# Mutating an antibody Fv against TnpV

The target is the TnpV protein from Bacillota: MKSGQNSLTNTDSDAIVLIRRKKIGGGTMNKAKVMRKAEAGEGLTVAEIKVYQKAVKPEKHVYGKYGTLAKQYLEDKGIDWTIANLPEYLHGVDKAADELYEMMHEKFSKEERFKKSADFMENLKRETEMQRLIEEEILNEIVYVK

The starting Fv, with its heavy chain (HC) and light chain (LC) each numbered sequentially: VH: QVQLQESGPGLVKPSETLSLTCTVSGFFDYVYFIHWVRQAPGKGLEWLGVITFSGLTYYNTPFTSRLTISVDTSKNQFSLKLSSVTAADTAVYYCARDEDLLIVHWGQGTLVTVSS VL: EIVLTQSPDFQSVTPKEKVTITCRASQSVVEALHWYQQKPDQSPKLLIKHNSTLQSGIPSRFSGSGSGTDFTLTINSLEAEDAATYYCQQLGSNNTTFGQGTKLEIK

Predicted complex (target, then binder):
Amino acid sequence: MKSGQNSLTNTDSDAIVLIRRKKIGGGTMNKAKVMRKAEAGEGLTVAEIKVYQKAVKPEKHVYGKYGTLAKQYLEDKGIDWTIANLPEYLHGVDKAADELYEMMHEKFSKEERFKKSADFMENLKRETEMQRLIEEEILNEIVYVK
Amino acid sequence: QVQLQESGPGLVKPSETLSLTCTVSGFFDYVYFIHWVRQAPGKGLEWLGVITFSGLTYYNTPFTSRLTISVDTSKNQFSLKLSSVTAADTAVYYCARDEDLLIVHWGQGTLVTVSS
Amino acid sequence: EIVLTQSPDFQSVTPKEKVTITCRASQSVVEALHWYQQKPDQSPKLLIKHNSTLQSGIPSRFSGSGSGTDFTLTINSLEAEDAATYYCQQLGSNNTTFGQGTKLEIK
């Protein structure tokens, strides 16, 4: 069953919208009046409904690489609805991935196989391999875990 | 697909610092390096340097004293600064993404003119 | 440091002809050599990677060959849209270098 996060997208149905909408920008008096009317249960005109709907649009979330991959994975498996606060979860994936990357990069950088040499190409190859190993761990332990 | 976009001022005065930003969008590939390459009008391609996602940098020898390449991973942005510019630094500047040590995806390029 | 010298610098060509461009390295290329196409007012585009491997989406009339110090880009049966400047490139132990370029124009 859909979580509260996911069901919020359904609050845009015309019948329910009037009570749940937040204040709207543009013409502060008009927006405040519209929000007050909605809160009081007063009817709204078509123009006022549009003002109300714009004000209560869902918060936009921007994820990094790994939060985005996790979102696609959950949607592809049809299990995104099982997570109560999906945006919070996905931002957490990004944070956990960043922390794991920093930890593993520091650890690997101390290993003999990844130490810098005078050879430019060898150093780039070492960095590429290190990053591949770290990403594999992030994908397996943080992104594709549900 | 992956897209790269260079941005910055098109005109820079001699002796000042040229500063460019490369923004990477459509990001889906987790392993990459960003190269900077320039091309003076009517001339060939000149490699300037490369930076990894972790901030490791290498510069072409003529530029080591004047060039700085940096990365802000939180914004998927890469920066180039070239100090003490002269008319010889007038060129189209490209950022390009490396795949497996191979330059594949190029930005559109941005012309920077150094006018005395 | 490795210098890449292309030949010719410029060539005027007729459609349907076979065109050969050479790239000579001042020292043996340890890794691999790559070829780029640049049309007027466009960014470079990768054609051939690792001496002879055709990049995805590139027409089969393009081919690459060579090793060591001598490399060749061949266009079998030139098309009008192949008018461009071609660059060889190597990524070596100390630097990355491009050849000076070979410009092809249609007669």
């Amino acid at each position: 069953m859909k979580s509260g996060q996911n069901s919020l997208t359904n609050t845009d149905s015309d019948a329910i919208v009037l009570i749940r909408r937040k204040k709207i920008g543009g013409g502060t008096m008009n927006k405040a009046k519209v929000m007050r009317k909605a809160e009081a249960g007063e009817g709204l005109t078509v123009a006022e409904i549009k003002v109300y709907q714009k004000a209560v649009k869902p918060e936009k979330h921007v994820y990094g690489k790994y939060g985005t991959l996790a979102k696609q994975y959950l949607e592809d498996k049809g299990i995104d609805w099982t997570i109560a606060n999906l945006p919070e979860y996905l931002h957490g994936v990004d944070k956990a991935a960043d922390e794991l990357y920093e930890m593993m990069h520091e650890k690997f950088s101390k290993e003999e196989r990844f130490k810098k040499s005078a050879d430019f190409m060898e150093n780039l190859k070492r960095e590429t391999e290190m990053q591949r190993l770290i990403e594999e761990e992030i994908l397996n332990e943080i992104v594709y875990v549900k | 697909q992956v897209q790269l976009q260079e941005s910055g001022p098109g005109l820079v005065k001699p002796s000042e610092t040229l500063s460019l930003t490369c923004t990477v969008s459509g990001f889906f590939d987790y392993v990459y390096f960003i190269h900077w390459v320039r091309q003076a009008p009517g001339k060939g391609l000149e490699w300037l340097g490369v930076i990894t996602f972790s901030g490791l940098t290498y510069y072409n020898t003529p530029f080591t004293s004047r060039l700085t390449i940096s990365v802000d991973t939180s914004k998927n942005q890469f920066s180039l600064k070239l100090s003490s510019v002269t008319a010889a630094d007038t060129a189209v500047y490209y950022c390009a993404r490396d795949e497996d040590l191979l330059i594949v995806h190029w930005g559109q390029g941005t012309l920077v003119t150094v006018s005395s | 440091e490795i210098v890449l010298t292309q030949s010719p610098d410029f060539q005027s060509v007729t459609p349907k002809e076979k065109v050969t461009i050479t790239c000579r390295a001042s020292q043996s290329v340890v890794e691999a050599l790559h070829w780029y196409q640049q049309k007027p007012d466009q960014s470079p585009k990768l054609l051939i990677k690792h001496n002879s491997t055709l990049q995805s989406g590139i027409p089969s009339r393009f081919s690459g060959s060579g090793s060591g110090t001598d490399f060749t880009l061949t266009i079998n049966s030139l098309e009008a849209e192949d008018a461009a400047t071609y660059y060889c490139q190597q990524l070596g132990s100390n630097n990355t270098t491009f050849g000076q370029g070979t410009k092809l124009e249609i007669k």

All structures and effects on binding here are computational predictions, and none has been measured experimentally.

Trial 1. LC L91M, in CDR-L3, ranks about the same as the starting design, which remains the reference, the best design so far. The mutation trades a branched hydrophobic side chain for a more flexible one. Neither version can be placed reliably on the target, so there are no contacts to compare.

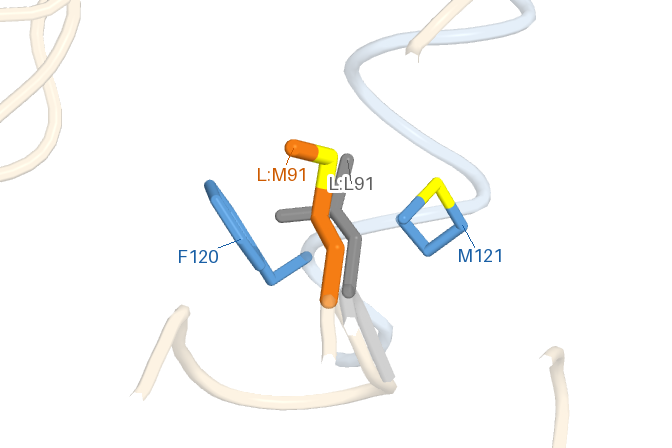
LC L91M is shown with target F120 and M121, with the old side chain in gray, the new one in orange and target residues in blue. Dashes in these pictures mark polar contacts in a single prediction; a bond that most other predictions lack is treated as absent in the text.

Trial 2. HC V31I/F53R, spanning CDR-H1 and CDR-H2, is predicted to boost binding and becomes the reference. The previously uncertain complex now has a credible arrangement: HC I31 rests against target Q131 and E135, while HC R53 lies against target Y101 and forms a salt bridge with E102. Isoleucine offers more packing surface than valine, and arginine brings a charge that complements the glutamate. Either could help, and this trial cannot divide the credit.

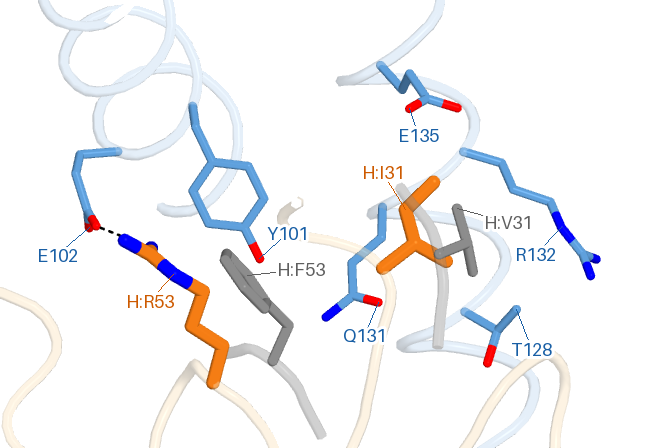
HC V31I/F53R is shown with target Y101, E102, T128, Q131, R132 and E135.

Trial 3. HC F28L leaves predicted binding essentially unchanged and is not kept. This CDR-H1 phenylalanine only grazes target G64 and K65, and leucine grazes K65 alone. With so little contact, the aromatic ring seems to contribute little.

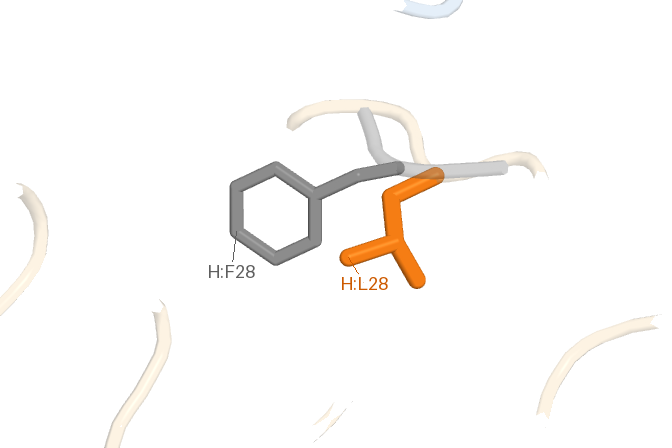
HC F28L is shown with no target residue near enough to draw.

Trial 4. With LC A32D, in CDR-L1, the design ranks level with the reference, so alanine stays. Neither side chain holds a consistent contact with the target, which leaves the new charge without a partner there. Elsewhere, HC Y30 loses its packing against target A97 and D98 and its hydrogen bond to the D98 backbone, at no evident cost.

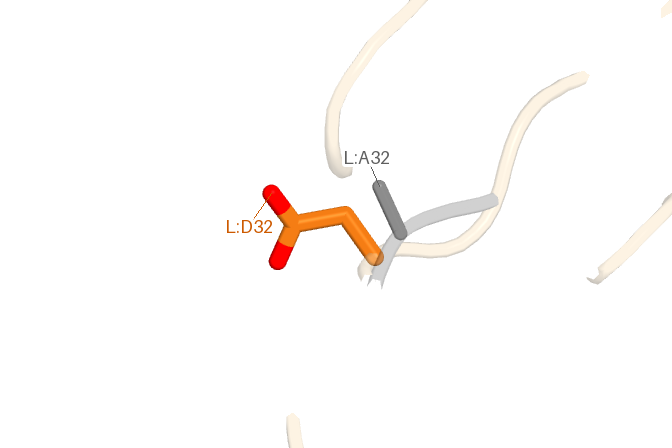
LC A32D is shown with no target residue within drawing range.

Trial 5. HC Y32G gives a better predicted binder and is carried forward. The CDR-H1 tyrosine only brushes target Q131, whereas glycine hydrogen-bonds to that residue through its own backbone. Next door, HC F33 gains contact with target T128, although a backbone hydrogen bond between LC S93 and target F120 disappears. Removing a bulky, underused side chain plausibly lets the loop settle against the target helix.

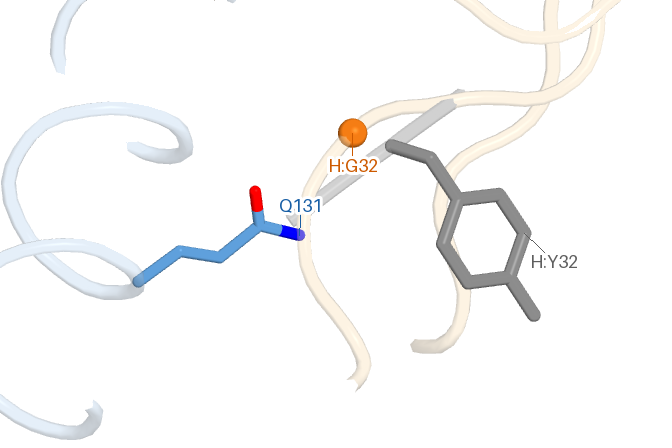
HC Y32G is shown beside target Q131.

Trial 6. HC T57L, in CDR-H2, ranks worse and is dropped. Neither threonine nor leucine engages the target steadily, so the effect appears indirect. HC F33 loses its contact with target T128, and HC D29 comes near target E135, another negative charge. These shifts may outweigh a new contact between HC L56 and target E127.

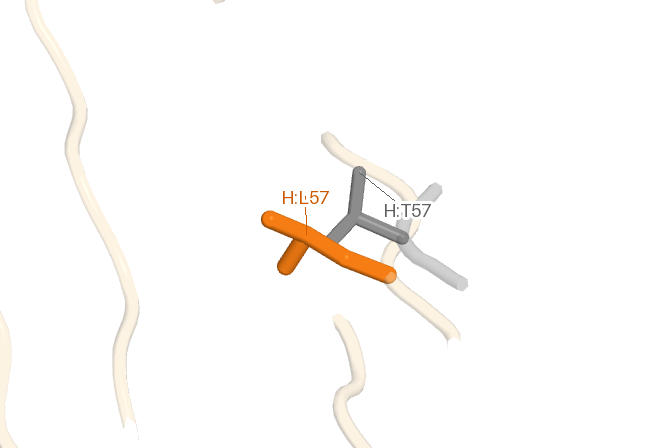
HC T57L is shown without target residues, none being close enough.

Trial 7. HC T52V/LC E31T is predicted to diminish binding, and neither mutation is kept. At HC 52, in CDR-H2, valine sits against target E127 as threonine does. In CDR-L1, however, LC E31 forms a salt bridge with target K125, and the shorter, neutral threonine makes no lasting contact. The lost charge pair is the likelier cause, though neither mutation is tested alone.

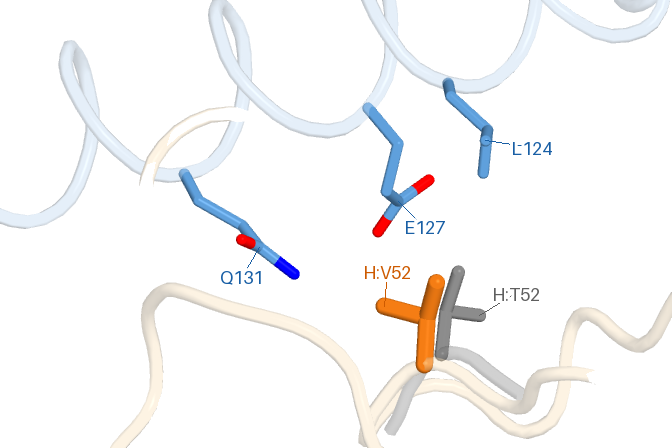
HC T52V is shown with target L124, E127 and Q131.

Trial 8. HC Y58N makes a far poorer predicted binder, so the reference stands. The CDR-H2 tyrosine lies across target F120, N123 and L124 and hydrogen-bonds to N123. With asparagine, the model no longer finds a dependable placement for the Fv. Asparagine can form hydrogen bonds but lacks a broad ring, which suggests that covering this largely hydrophobic patch matters.

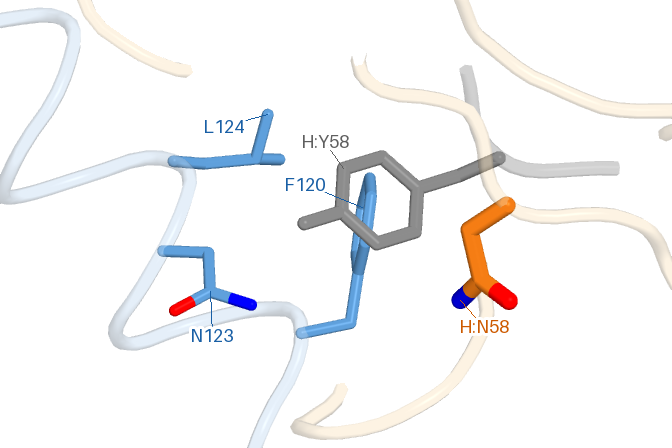
HC Y58N is shown with target F120, N123 and L124.

Trial 9. HC F28L, now tried on the reference containing HC G32, again makes no appreciable difference to the ranking and is set aside. Here phenylalanine rests against target G64, while leucine only skims G64 and K65. The interface apparently tolerates looser contact at this spot.

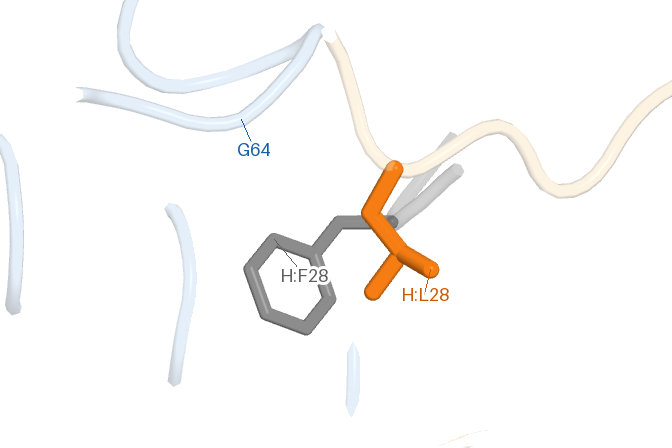
HC F28L is shown beside target G64.

Trial 10. HC F33H, in CDR-H1, ranks far better and becomes the new reference. Phenylalanine presses against target L124, E127 and T128. Histidine keeps the packing with L124 and E127 while hydrogen-bonding to the L124 backbone and to T128. Its ring nitrogens probably suit this partly polar surface better than a purely hydrocarbon ring can. HC I31 also gains contact with target R132, and HC L101 with target M121. The improvement comes even though HC W47 loses contact with target F120 and HC D29 approaches the like charge of target E135.

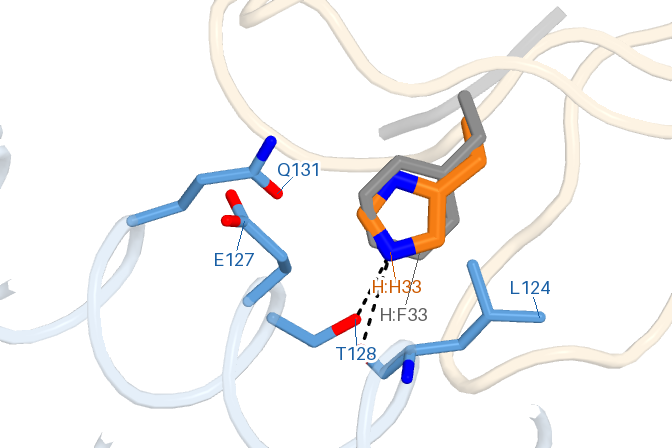
HC F33H is shown with target L124, E127, T128 and Q131.

Trial 11. With HC I31S, predicted binding diminishes, so isoleucine is retained. Isoleucine lies along target Q131, R132 and E135, whereas the small, polar serine makes only glancing contact with T128 and Q131. Neighboring HC Y30 also loses its packing with target A97 and its hydrogen bonds to D98. Long polar side chains have nonpolar stems, which may explain why this part of the target favors a hydrophobic partner.

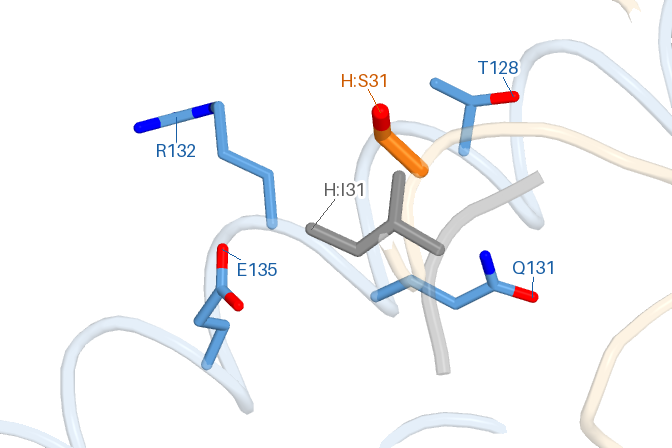
HC I31S is shown with target T128, Q131, R132 and E135.

Trial 12. HC G32L/S54Y ranks far worse and is discarded. In the reference, the HC G32 backbone hydrogen-bonds to target Q131, and HC S54, in CDR-H2, to target E127. The mutant has no trustworthy docked arrangement, so its contacts cannot be read. Both mutations add bulk where a small residue meets the helix, making crowding a reasonable guess, but either could be responsible.

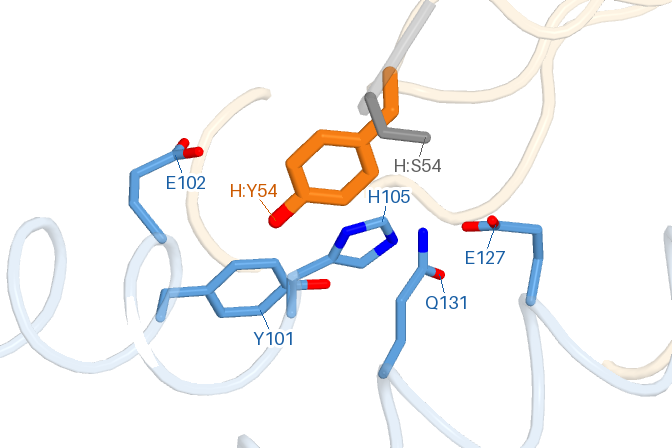
HC S54Y is shown with target Y101, E102, H105, E127 and Q131.

Trial 13. LC L91V is about as good a predicted binder as the reference and is not adopted. Leucine and valine both contact target M121, so the shorter hydrophobic side chain seems sufficient for this interaction.

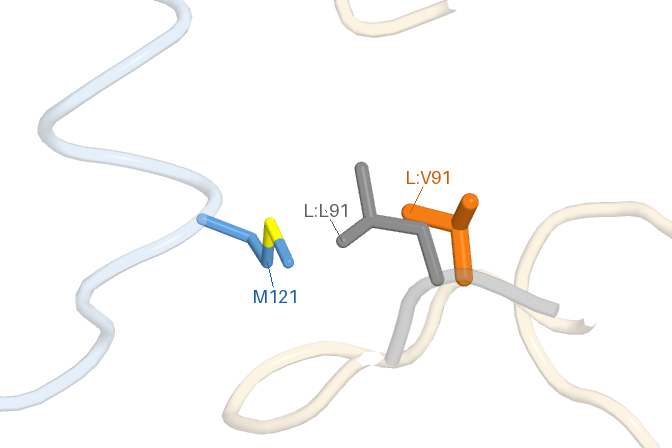
LC L91V is shown beside target M121.

Trial 14. With HC T52A, the ranking holds steady, and threonine stays. Alanine still rests against target E127, suggesting that the threonine hydroxyl is dispensable. Elsewhere, HC F27 gains contact with target T68, while HC Y30 loses contact with target A97. This tolerance fits the idea that LC E31T drives the decline in trial 7, although alanine cannot show how the larger valine behaves.

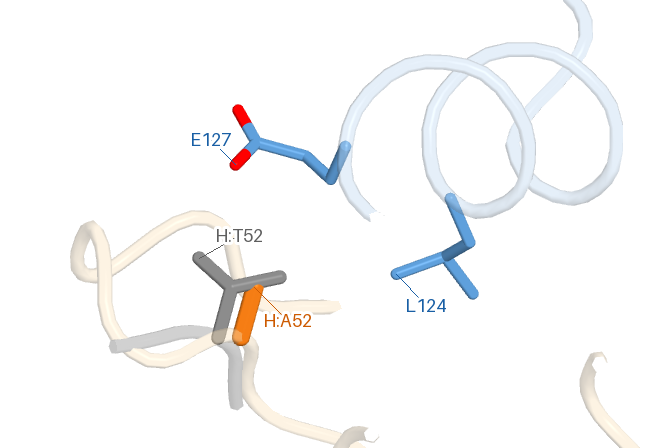
HC T52A is shown with target L124 and E127.

Trial 15. HC R53F, which restores the starting residue, is predicted to diminish binding sharply, and arginine is kept. Both side chains lie against target Y101, but only arginine forms salt bridges with target D98 and E102. CDR-H1 loosens too: HC F27 loses target G64, and HC Y30 loses target A97 and its hydrogen bond to the D98 backbone. This reversal isolates one mutation from trial 2 and shows that arginine matters in the current design, most likely through its charge.

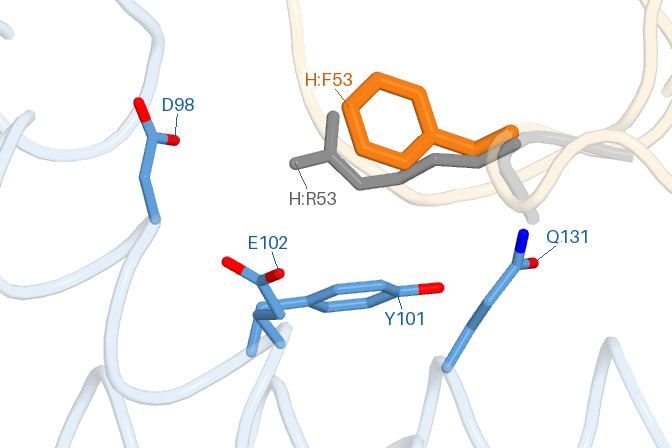
HC R53F is shown with target D98, Y101, E102 and Q131.

Trial 16. HC S54I/L101Y yields a far poorer predicted binder and is not carried forward. In the reference, HC S54 hydrogen-bonds to target E127, and HC L101, in CDR-H3, nestles among target M121, L124 and K125. The mutant cannot be positioned with confidence. Isoleucine removes a hydroxyl, and tyrosine may be too large for the space leucine fills. As in trial 12, HC S54 changes alongside another residue, so its own importance remains unresolved.

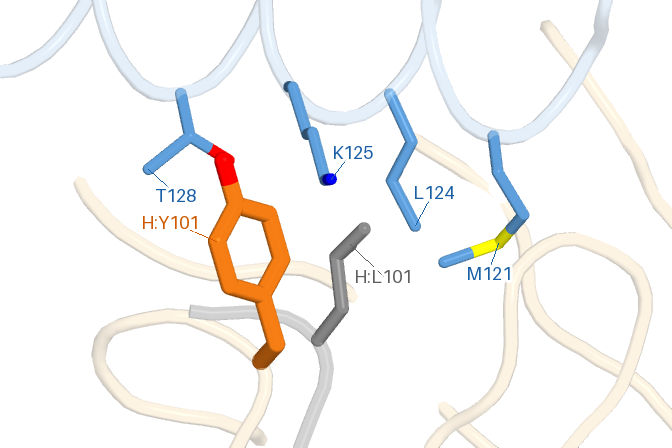
HC L101Y is shown with target M121, L124, K125 and T128.

The best design overall is the reference from trial 10, carrying HC V31I/Y32G/F33H/F53R and an unchanged LC. It ranks far better than the start, and its interface is predicted with moderate confidence.

Its sequence is: VH: QVQLQESGPGLVKPSETLSLTCTVSGFFDYIGHIHWVRQAPGKGLEWLGVITRSGLTYYNTPFTSRLTISVDTSKNQFSLKLSSVTAADTAVYYCARDEDLLIVHWGQGTLVTVSS VL: EIVLTQSPDFQSVTPKEKVTITCRASQSVVEALHWYQQKPDQSPKLLIKHNSTLQSGIPSRFSGSGSGTDFTLTINSLEAEDAATYYCQQLGSNNTTFGQGTKLEIK

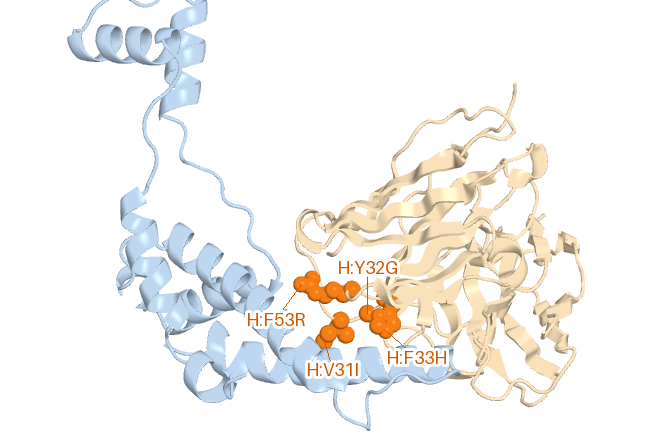
The final complex is shown with the target in pale blue, the binder in pale orange and side chains that differ from the start as orange spheres.

Against this target, the predictions favor an interface led by CDR-H1 and CDR-H2. HC 53 calls for arginine, whose positive charge meets target D98 and E102. HC 33 does better with histidine, a ring that both packs and hydrogen-bonds around target L124 and T128. HC 31 favors a hydrophobic side chain large enough to span target Q131, R132 and E135, with glycine at HC 32 offering its backbone to Q131. HC 58 favors tyrosine against target F120.

Other modeled contacts look worth preserving, though no trial isolates them. HC Y30 sits among target Y66, A97, D98, Y101 and I138, HC S54 hydrogen-bonds to target E127, and HC L101 covers target M121, L124 and K125. HC D29 and D100 pair with target K65 and R132, respectively.

The predictions argue against removing the charge at HC 53 or putting small polar residues at HC 31 and 58, and against leucine at HC 57 despite its lack of steady contact. Paired mutations give a more tentative warning against added bulk at HC 32, 54 and 101 and against losing the acid at LC 31. The single mutations tried at HC 28, HC 52, LC 32 and LC 91 change predicted binding little.